# Substitutions at the interface between an antibody Fv and a MoaD/ThiS family protein

The target was a MoaD/ThiS family protein from Burkholderiales: MSLPNDPDDAPTSLSFTVTVNAQARTLPAASTLADLMALIGETSTATAPATATAVNGEFVPISRRAARTLREGDQVTCFQLIVGG

The starting binder was an antibody Fv: VH: DVQLQESGPSLVKPSQTLSLTCSVTGDSVSSNAWSWIRKFPGNRLEYMGYVLVSGRIVYNPSLKSRISITRDTSKNQYYLDLNSVTTEDTATYYCANVIGEYWGQGTLVTVSA VL: DIVLTQSPATLSVTPGNSVSLSCRASQSVRNQLHWYQQKSHESPRLLIKYSDELASGIPSRFRGRGRGTRFRLSINSVETEDFGMYFCQQSSGYPLTFGGGTKLEIK

Folding the sequences together gives this model.
Amino acid sequence: MSLPNDPDDAPTSLSFTVTVNAQARTLPAASTLADLMALIGETSTATAPATATAVNGEFVPISRRAARTLREGDQVTCFQLIVGG
Amino acid sequence: DVQLQESGPSLVKPSQTLSLTCSVTGDSVSSNAWSWIRKFPGNRLEYMGYVLVSGRIVYNPSLKSRISITRDTSKNQYYLDLNSVTTEDTATYYCANVIGEYWGQGTLVTVSA
Amino acid sequence: DIVLTQSPATLSVTPGNSVSLSCRASQSVRNQLHWYQQKSHESPRLLIKYSDELASGIPSRFRGRGRGTRFRLSINSVETEDFGMYFCQQSSGYPLTFGGGTKLEIK
């Protein structure tokens, strides 16, 4: 149970779907926005944030991604912040 | 520069627990999603499970009650325990981030009496 | 489990020629299909993510395509360094699964 003696482990035989820039992406149950960014390879460095995110039209800063649990049908938008150039 | 390195025994007896450590340098273990993957003789690859950035763990159901993955942010390591091994668990074990950008070198574990 | 069937099992090619490797999924994985190369005595190396996105540092002679249940990896003008095993892997369903591999070998 670790095996799955944890309710969250049981749902990981279940997945859910969000969209990222209108493309469907399947995630393990209870994934956060921080999890999504790592699973699609869009992690930011501390010195050069490259990608901004919004969920259902609402901006989510990097510092809040770990607390933002995603749900079936959430619409995630990833976009570049143009900074000086 | 992210580097992963597996460590642990190369020989384990049937019915014992196989325990492996992945040491991560160049990245925080809490900043990525990390997996254990094994390659059997005959080139079959199997995802065993992974730990998400959030700390949630996803296991392959085929390994059900036998597997445990944990992470230690202070040591920047994550771990695999596989209980009650049989000779069918003989494989090369890899640590990797889930999207497969970084891999350890792999460690062969033989289960034999 | 989502089963990925790769064909052919072995593909022999003369360097300079082009090849295409096939991966078929037992159910739709949308575009969540990835390709890895593994040479003898090395760890796997990510080539293509999400069906058609070239991974960092991978030469442009590698190209992925496909969606749903049918996917291909193409290698234009095979070089001697390209010989080895190629695996597809899906991330649409749990557990994550790999295909059985295609061995690319010199003719």

The site comprised a target strand from Gln23 to Pro28, the following loop, and a helix carrying Ala34, Asp35, Leu39 and Ile40. The heavy chain (HC) initially covered Pro28 and much of the helix, while the light chain (LC) lay along the strand and reached Ile40. Binder residues are labelled HC or LC and numbered sequentially along each chain.

All structures and outcomes are model-based predictions, and none was tested experimentally. Each mutant was compared with its parent, the best design at that point.

## 1. Substitutions in CDR-H2, CDR-L1 and CDR-L2

The binder bearing HC Tyr59Phe with LC Arg30Tyr, Gln32Tyr and Tyr50Val was predicted to stick to the target less well than the parent. LC Tyr32 lay against the strand without the glutamine's hydrogen bonds to target Thr26. LC Val50 lost the tyrosine's packing against target Arg25 and Ile40 and its hydrogen bond to the Leu39 backbone, and the binder shifted. Either loss could have contributed, but neither was isolated.

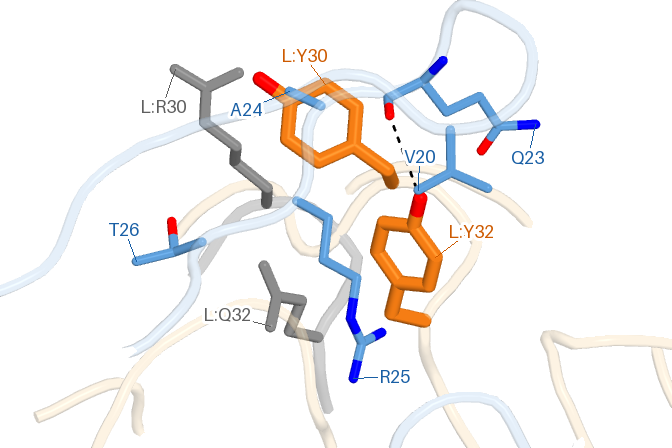
LC Gln32Tyr and Arg30Tyr near target Ala24, Arg25 and Thr26, with old side chains gray, new ones orange and target residues blue. Dashes in these pictures mark polar contacts in a single prediction; the discussion ignores those that don't recur across predictions.

## 2. HC position 52 in CDR-H2

In short, HC Leu52Asp likely meant far worse binding. The leucine had rested against target Asp35 and Leu39, and the mutant could not be placed reliably. A carboxylate here probably sacrificed hydrophobic packing while repelling target Asp35.

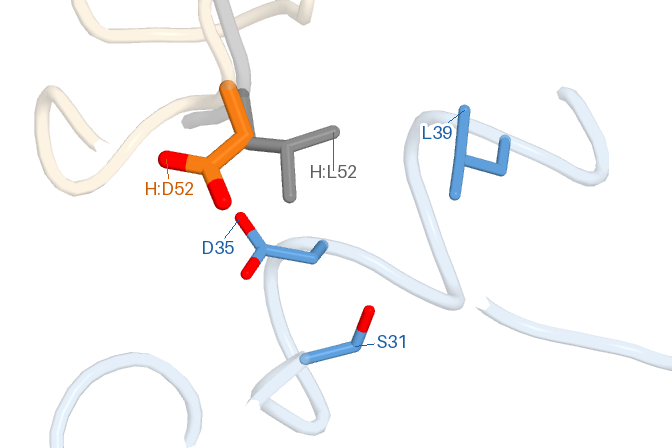
HC Leu52Asp, laid onto the parent's pose, near target Ser31, Asp35 and Leu39.

## 3. Substitutions in CDR-H2, CDR-L1 and CDR-L3

For the mutant combining HC Ser54Thr with LC Asn31His, Gln32Arg and Tyr94Thr, the interface was predicted to bind far worse. No dependable complex emerged. In the parent, HC Ser54 had hydrogen-bonded to target Asp35, and LC Gln32 to target Thr26. Both may have been disturbed, and LC Arg32 may have repelled target Arg25, but these effects could not be separated.

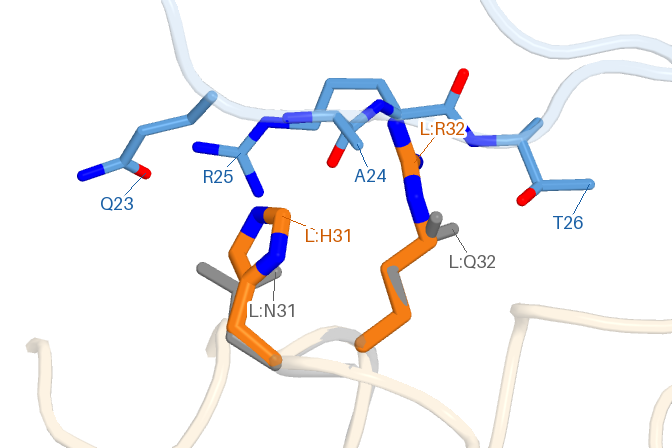
LC Gln32Arg and Asn31His, laid onto the parent's pose, beside target Gln23 to Thr26.

## 4. LC position 94 in CDR-L3

The LC Tyr94Asp form was predicted to grip the target more tightly, and it became the parent. The tyrosine had packed against target Ser13, whereas the aspartate only grazed target Pro28. Elsewhere, LC Lys49 gained a hydrogen bond to the target Ile40 backbone. The aspartate's own contacts did not explain the improvement, which may have been indirect.

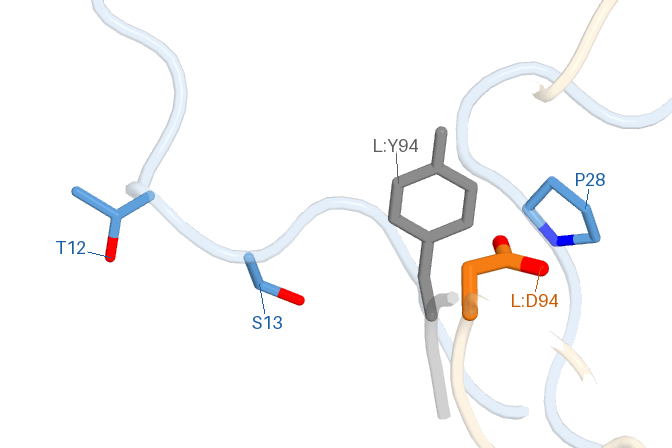
LC Tyr94Asp with target Thr12, Ser13 and Pro28.

## 5. LC position 32 in CDR-L1

For predicted binding, LC Gln32Asn was very harmful. Asparagine, one methylene shorter, kept a hydrogen bond to target Thr26 but lost the bond to its backbone and the packing against target Arg25 and Thr26. In this parent, the glutamine's reach appeared to matter.

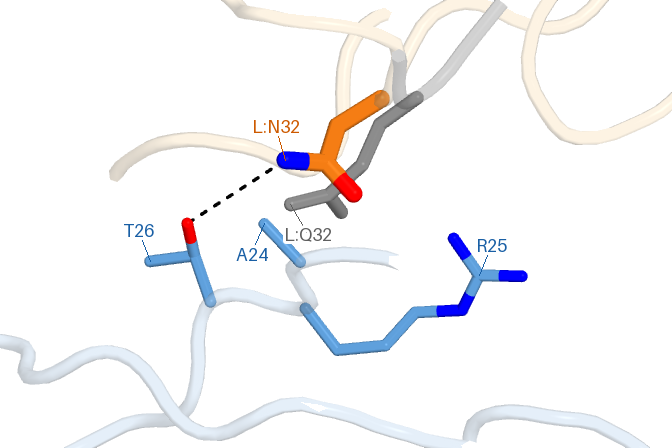
LC Gln32Asn beside target Ala24, Arg25 and Thr26.

## 6. LC position 31 in CDR-L1

The LC Asn31Asp mutant was a stronger predicted binder than the parent and replaced it. A hydrogen bond to target Gln23 gave way to a salt bridge with target Arg25. Adding a complementary charge at almost the same size apparently outweighed two losses: HC Ile99 left target Leu39, and LC Lys49 released the target Ile40 backbone.

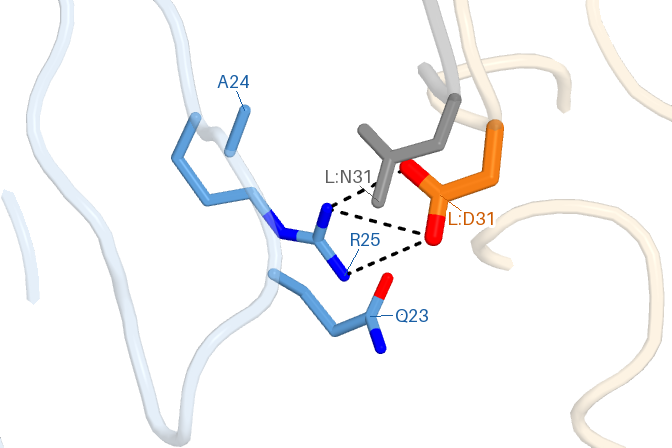
LC Asn31Asp beside target Gln23, Ala24 and Arg25.

## 7. HC positions 54 to 56 and LC position 30

The binder bearing HC Ser54Arg, Gly55Ile and Arg56Met with LC Arg30Lys was expected to adhere far less well than the parent. Its position on the target was uncertain. The substitutions replaced side chains that had hydrogen-bonded to target Asp35, Thr26 and the Ala29 backbone. Exchanging a flexible glycine for branched isoleucine may also have strained CDR-H2, although no single cause was established.

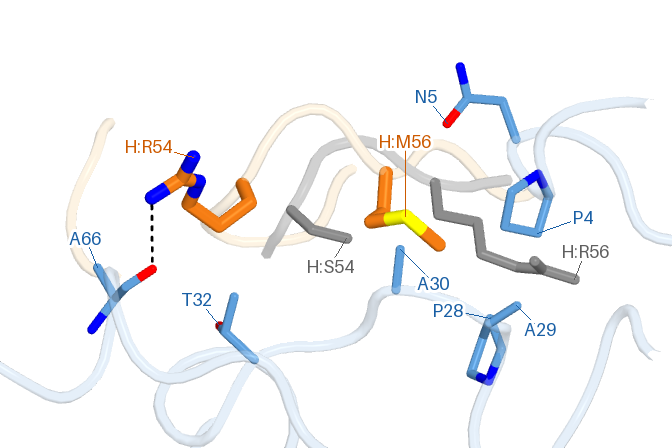
HC Arg56Met and Ser54Arg with target Pro28, Ala29, Ala30 and Thr32.

## 8. HC position 56 in CDR-H2

HC Arg56Leu, in brief, left predicted binding about the same, and the parent was retained. The arginine had packed against target Ala29 and hydrogen-bonded to its backbone. Leucine instead met target Pro28, while LC Gln32 gained a hydrogen bond to target Thr26, suggesting a roughly even exchange.

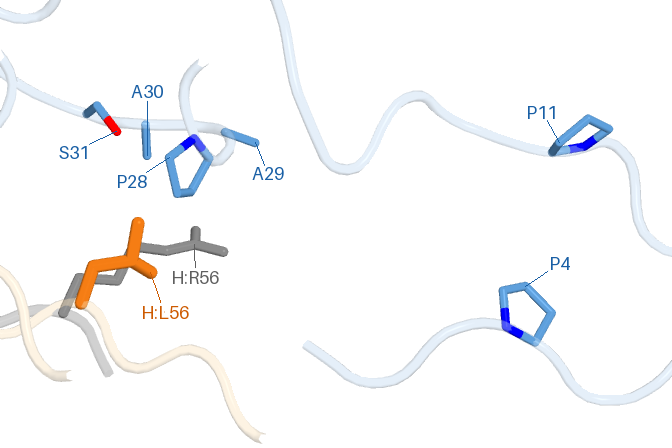
HC Arg56Leu near target Pro28, Ala29 and Ala30.

## 9. An aromatic residue at HC position 52

For the HC Leu52Phe mutant, the modelled interface bound far worse. Phenylalanine touched the same target residues as leucine, namely Pro28, Asp35 and Leu39. However, HC Tyr50 lost its packing against target Pro28, as did HC Ile99 against target Gly41. The larger ring probably kept other parts of the interface from closing, so hydrophobicity alone seemed insufficient.

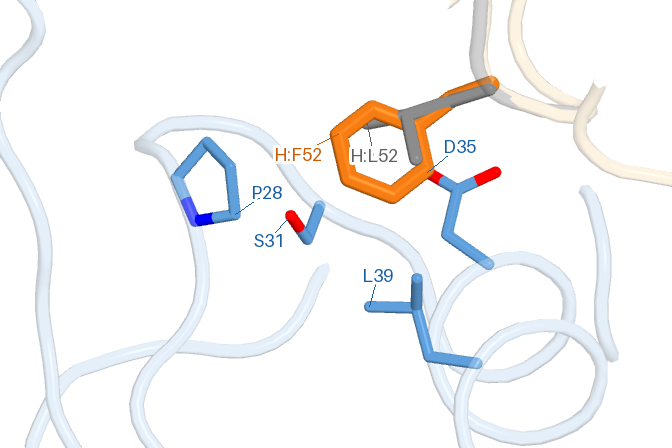
HC Leu52Phe among target Pro28, Asp35 and Leu39.

## 10. Lysine at HC position 56

The HC Arg56Lys form was computed to hold the target about as tightly as the parent and was not carried forward. Lysine kept the positive charge and lay against target Pro28 and Ala29, but lacked the hydrogen bond to the Ala29 backbone. As with leucine, that bond appeared dispensable.

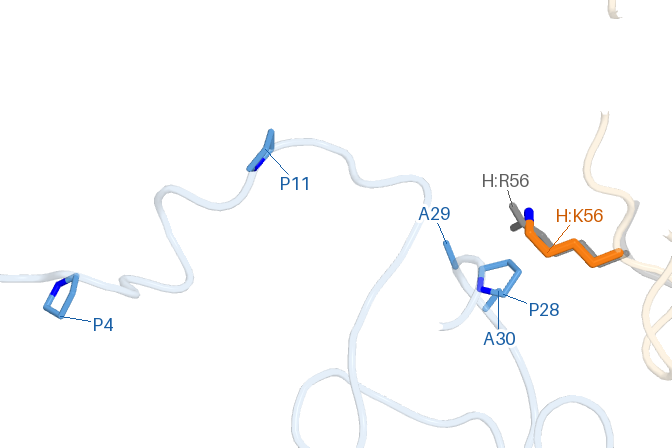
HC Arg56Lys near target Pro28, Ala29 and Ala30.

## 11. HC position 33 in CDR-H1

For modelled binding, HC Ala33Leu was detrimental. The alanine had only brushed target Ala38 and Leu39, whereas leucine packed against target Asp35 and Leu39. The binder shifted, however: HC Leu52 lost target Pro28 and Leu39, and HC Ser54 lost its backbone hydrogen bond to target Asp35. The added bulk seemed to win contacts at its neighbours' expense.

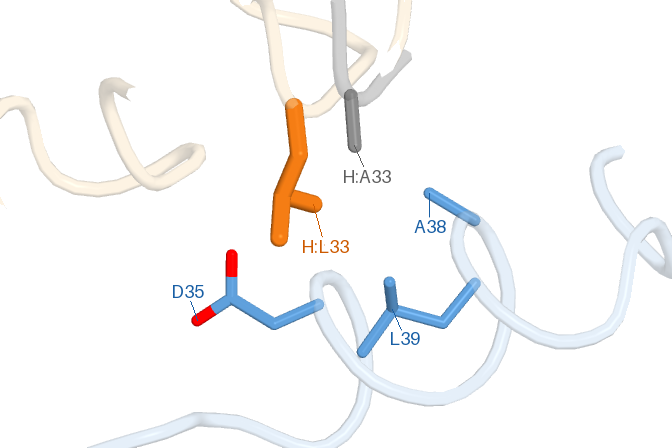
HC Ala33Leu beside target Asp35, Ala38 and Leu39.

## 12. HC position 56 and LC positions 32, 93 and 94

The mutant combining HC Arg56Leu with LC Gln32Asn, Gly93Lys and Asp94Tyr was a stronger predicted binder and became the parent. HC Leu56 packed against target Ala30, and LC Asn32 hydrogen-bonded to target Arg25 and the Ala24 backbone. LC Lys93 and the restored LC Tyr94 made no persistent contact. New hydrogen bonds joined framework LC Arg67 to target Gln23 and the LC Ser92 backbone to target Thr26. Meanwhile, LC Arg30 lost its bond to that threonine, and HC Tyr50 its packing against target Pro28.

The single mutants had not foreshadowed this result: HC Leu56 had been neutral, LC Asn32 very harmful, and LC Tyr94 inferior to aspartate. The altered surroundings, which now included LC Asp31, may have let the shorter amide engage the strand differently, but no one substitution could be credited.

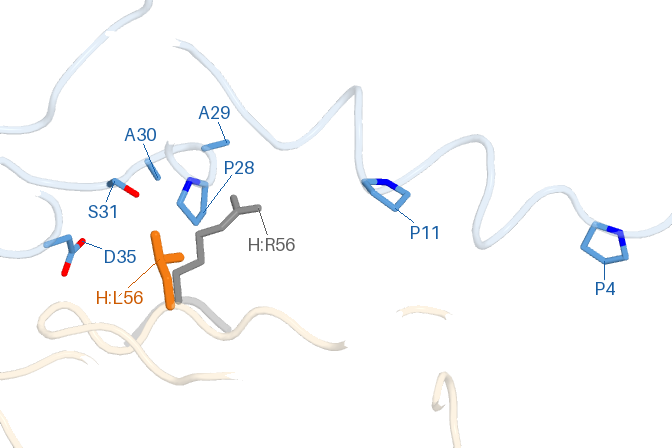
HC Arg56Leu with target Pro28, Ala30 and Asp35.

## 13. HC positions 52 and 56 and LC positions 31 and 92

The binder bearing HC Leu52Val and Leu56Trp with LC Asp31Met and Ser92Asn was predicted to stick far less well than the parent. HC Val52 no longer reached target Pro28, and HC Trp56 only skimmed the target, giving up the packing against target Ala30. LC Asn92 preserved the backbone bond to target Thr26. LC Met31 could not form the salt bridge to target Arg25, and although LC Glu53 took over that pairing, it apparently did not offset the combined losses.

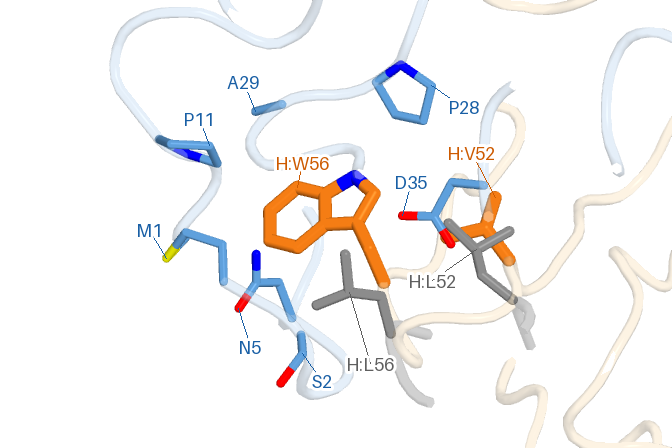
HC Leu56Trp and Leu52Val with target Ser2, Pro28, Ala29 and Asp35.

## 14. Substitutions in CDR-H1, CDR-H2 and CDR-L2

For HC Ser31Asn, Tyr50Val and Ser54Asn with LC Tyr50Trp, the prediction was simply far worse binding. HC Asn31 and Val50 made no lasting contact, and HC Asn54 traded both hydrogen bonds to target Asp35 for contacts with target Ala30 and Thr32. The binder moved, with LC Trp50 and HC Ile99 gaining target Leu39 as HC Leu52 lost it. Losing the bonds to target Asp35 was a plausible but unisolated cause.

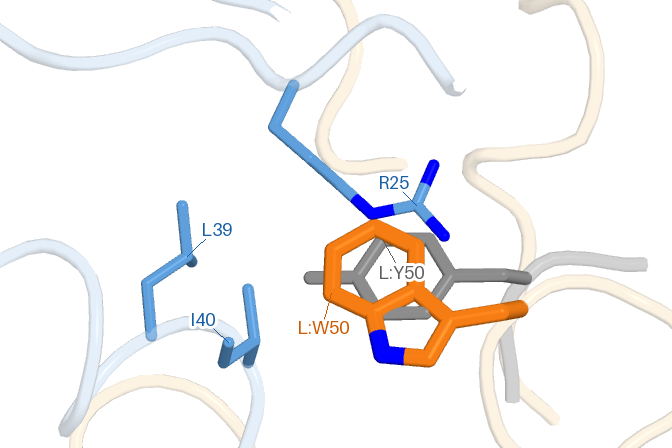
LC Tyr50Trp beside target Arg25, Leu39 and Ile40.

## 15. HC positions 33 and 58 and LC positions 31 and 92

For the mutant combining HC Ala33Glu and Val58Trp with LC Asp31Tyr and Ser92Pro, the interface was expected to bind far worse. No trustworthy arrangement was obtained, so explanations rested on the parent. LC Tyr31 removed the charge paired with target Arg25, and LC Pro92 may have distorted the backbone that bonded to target Thr26. The larger HC residues may have crowded target Pro28 and the helix.

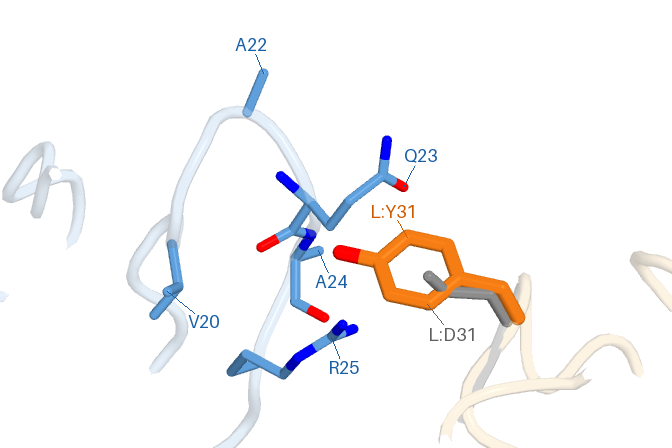
LC Asp31Tyr, laid onto the parent's pose, near target Gln23, Ala24 and Arg25.

## The resulting design and the target's preferences

The best design overall was mutant 12: VH: DVQLQESGPSLVKPSQTLSLTCSVTGDSVSSNAWSWIRKFPGNRLEYMGYVLVSGLIVYNPSLKSRISITRDTSKNQYYLDLNSVTTEDTATYYCANVIGEYWGQGTLVTVSA VL: DIVLTQSPATLSVTPGNSVSLSCRASQSVRDNLHWYQQKSHESPRLLIKYSDELASGIPSRFRGRGRGTRFRLSINSVETEDFGMYFCQQSSKYPLTFGGGTKLEIK

It differed from the start by HC Arg56Leu and LC Asn31Asp, Gln32Asn and Gly93Lys. Its predicted binding was far better, and its interface was modelled with confidence.

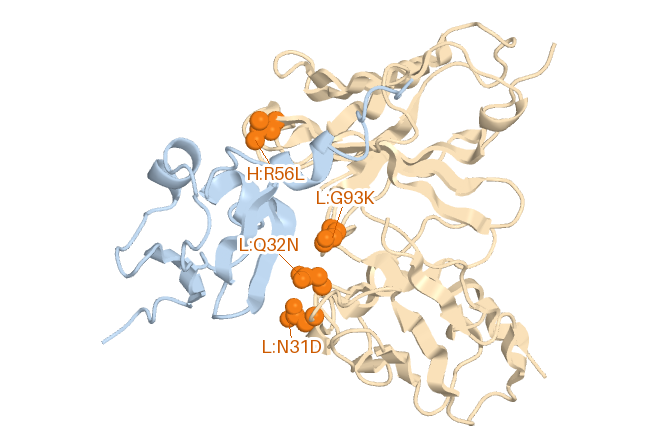
The final complex, with the target pale blue, the binder pale orange and side chains that differ from the start as orange spheres.

At the target helix, the predictions favored a medium-sized aliphatic residue at HC position 52, where leucine fitted against target Pro28, Asp35 and Leu39. Beside it, the HC Val53 backbone and the small, polar HC Ser54 hydrogen-bonded to target Asp35, while HC Val58 and Val98 supplied compact nonpolar packing. HC position 56 was more permissive, accepting arginine, lysine or leucine.

Along the target strand, they favored a carboxylate at LC position 31 to pair with target Arg25, and an amide at LC position 32 whose preferred length depended on context. The aromatic LC Tyr50 spanned target Arg25 and Ile40, and LC Arg67 and the LC Ser92 backbone added hydrogen bonds.

The predictions argued against aspartate or phenylalanine at HC position 52 and added bulk at HC position 33. Less certainly, because the evidence came from combined substitutions, they also disfavored replacing HC Ser54 or LC Tyr50.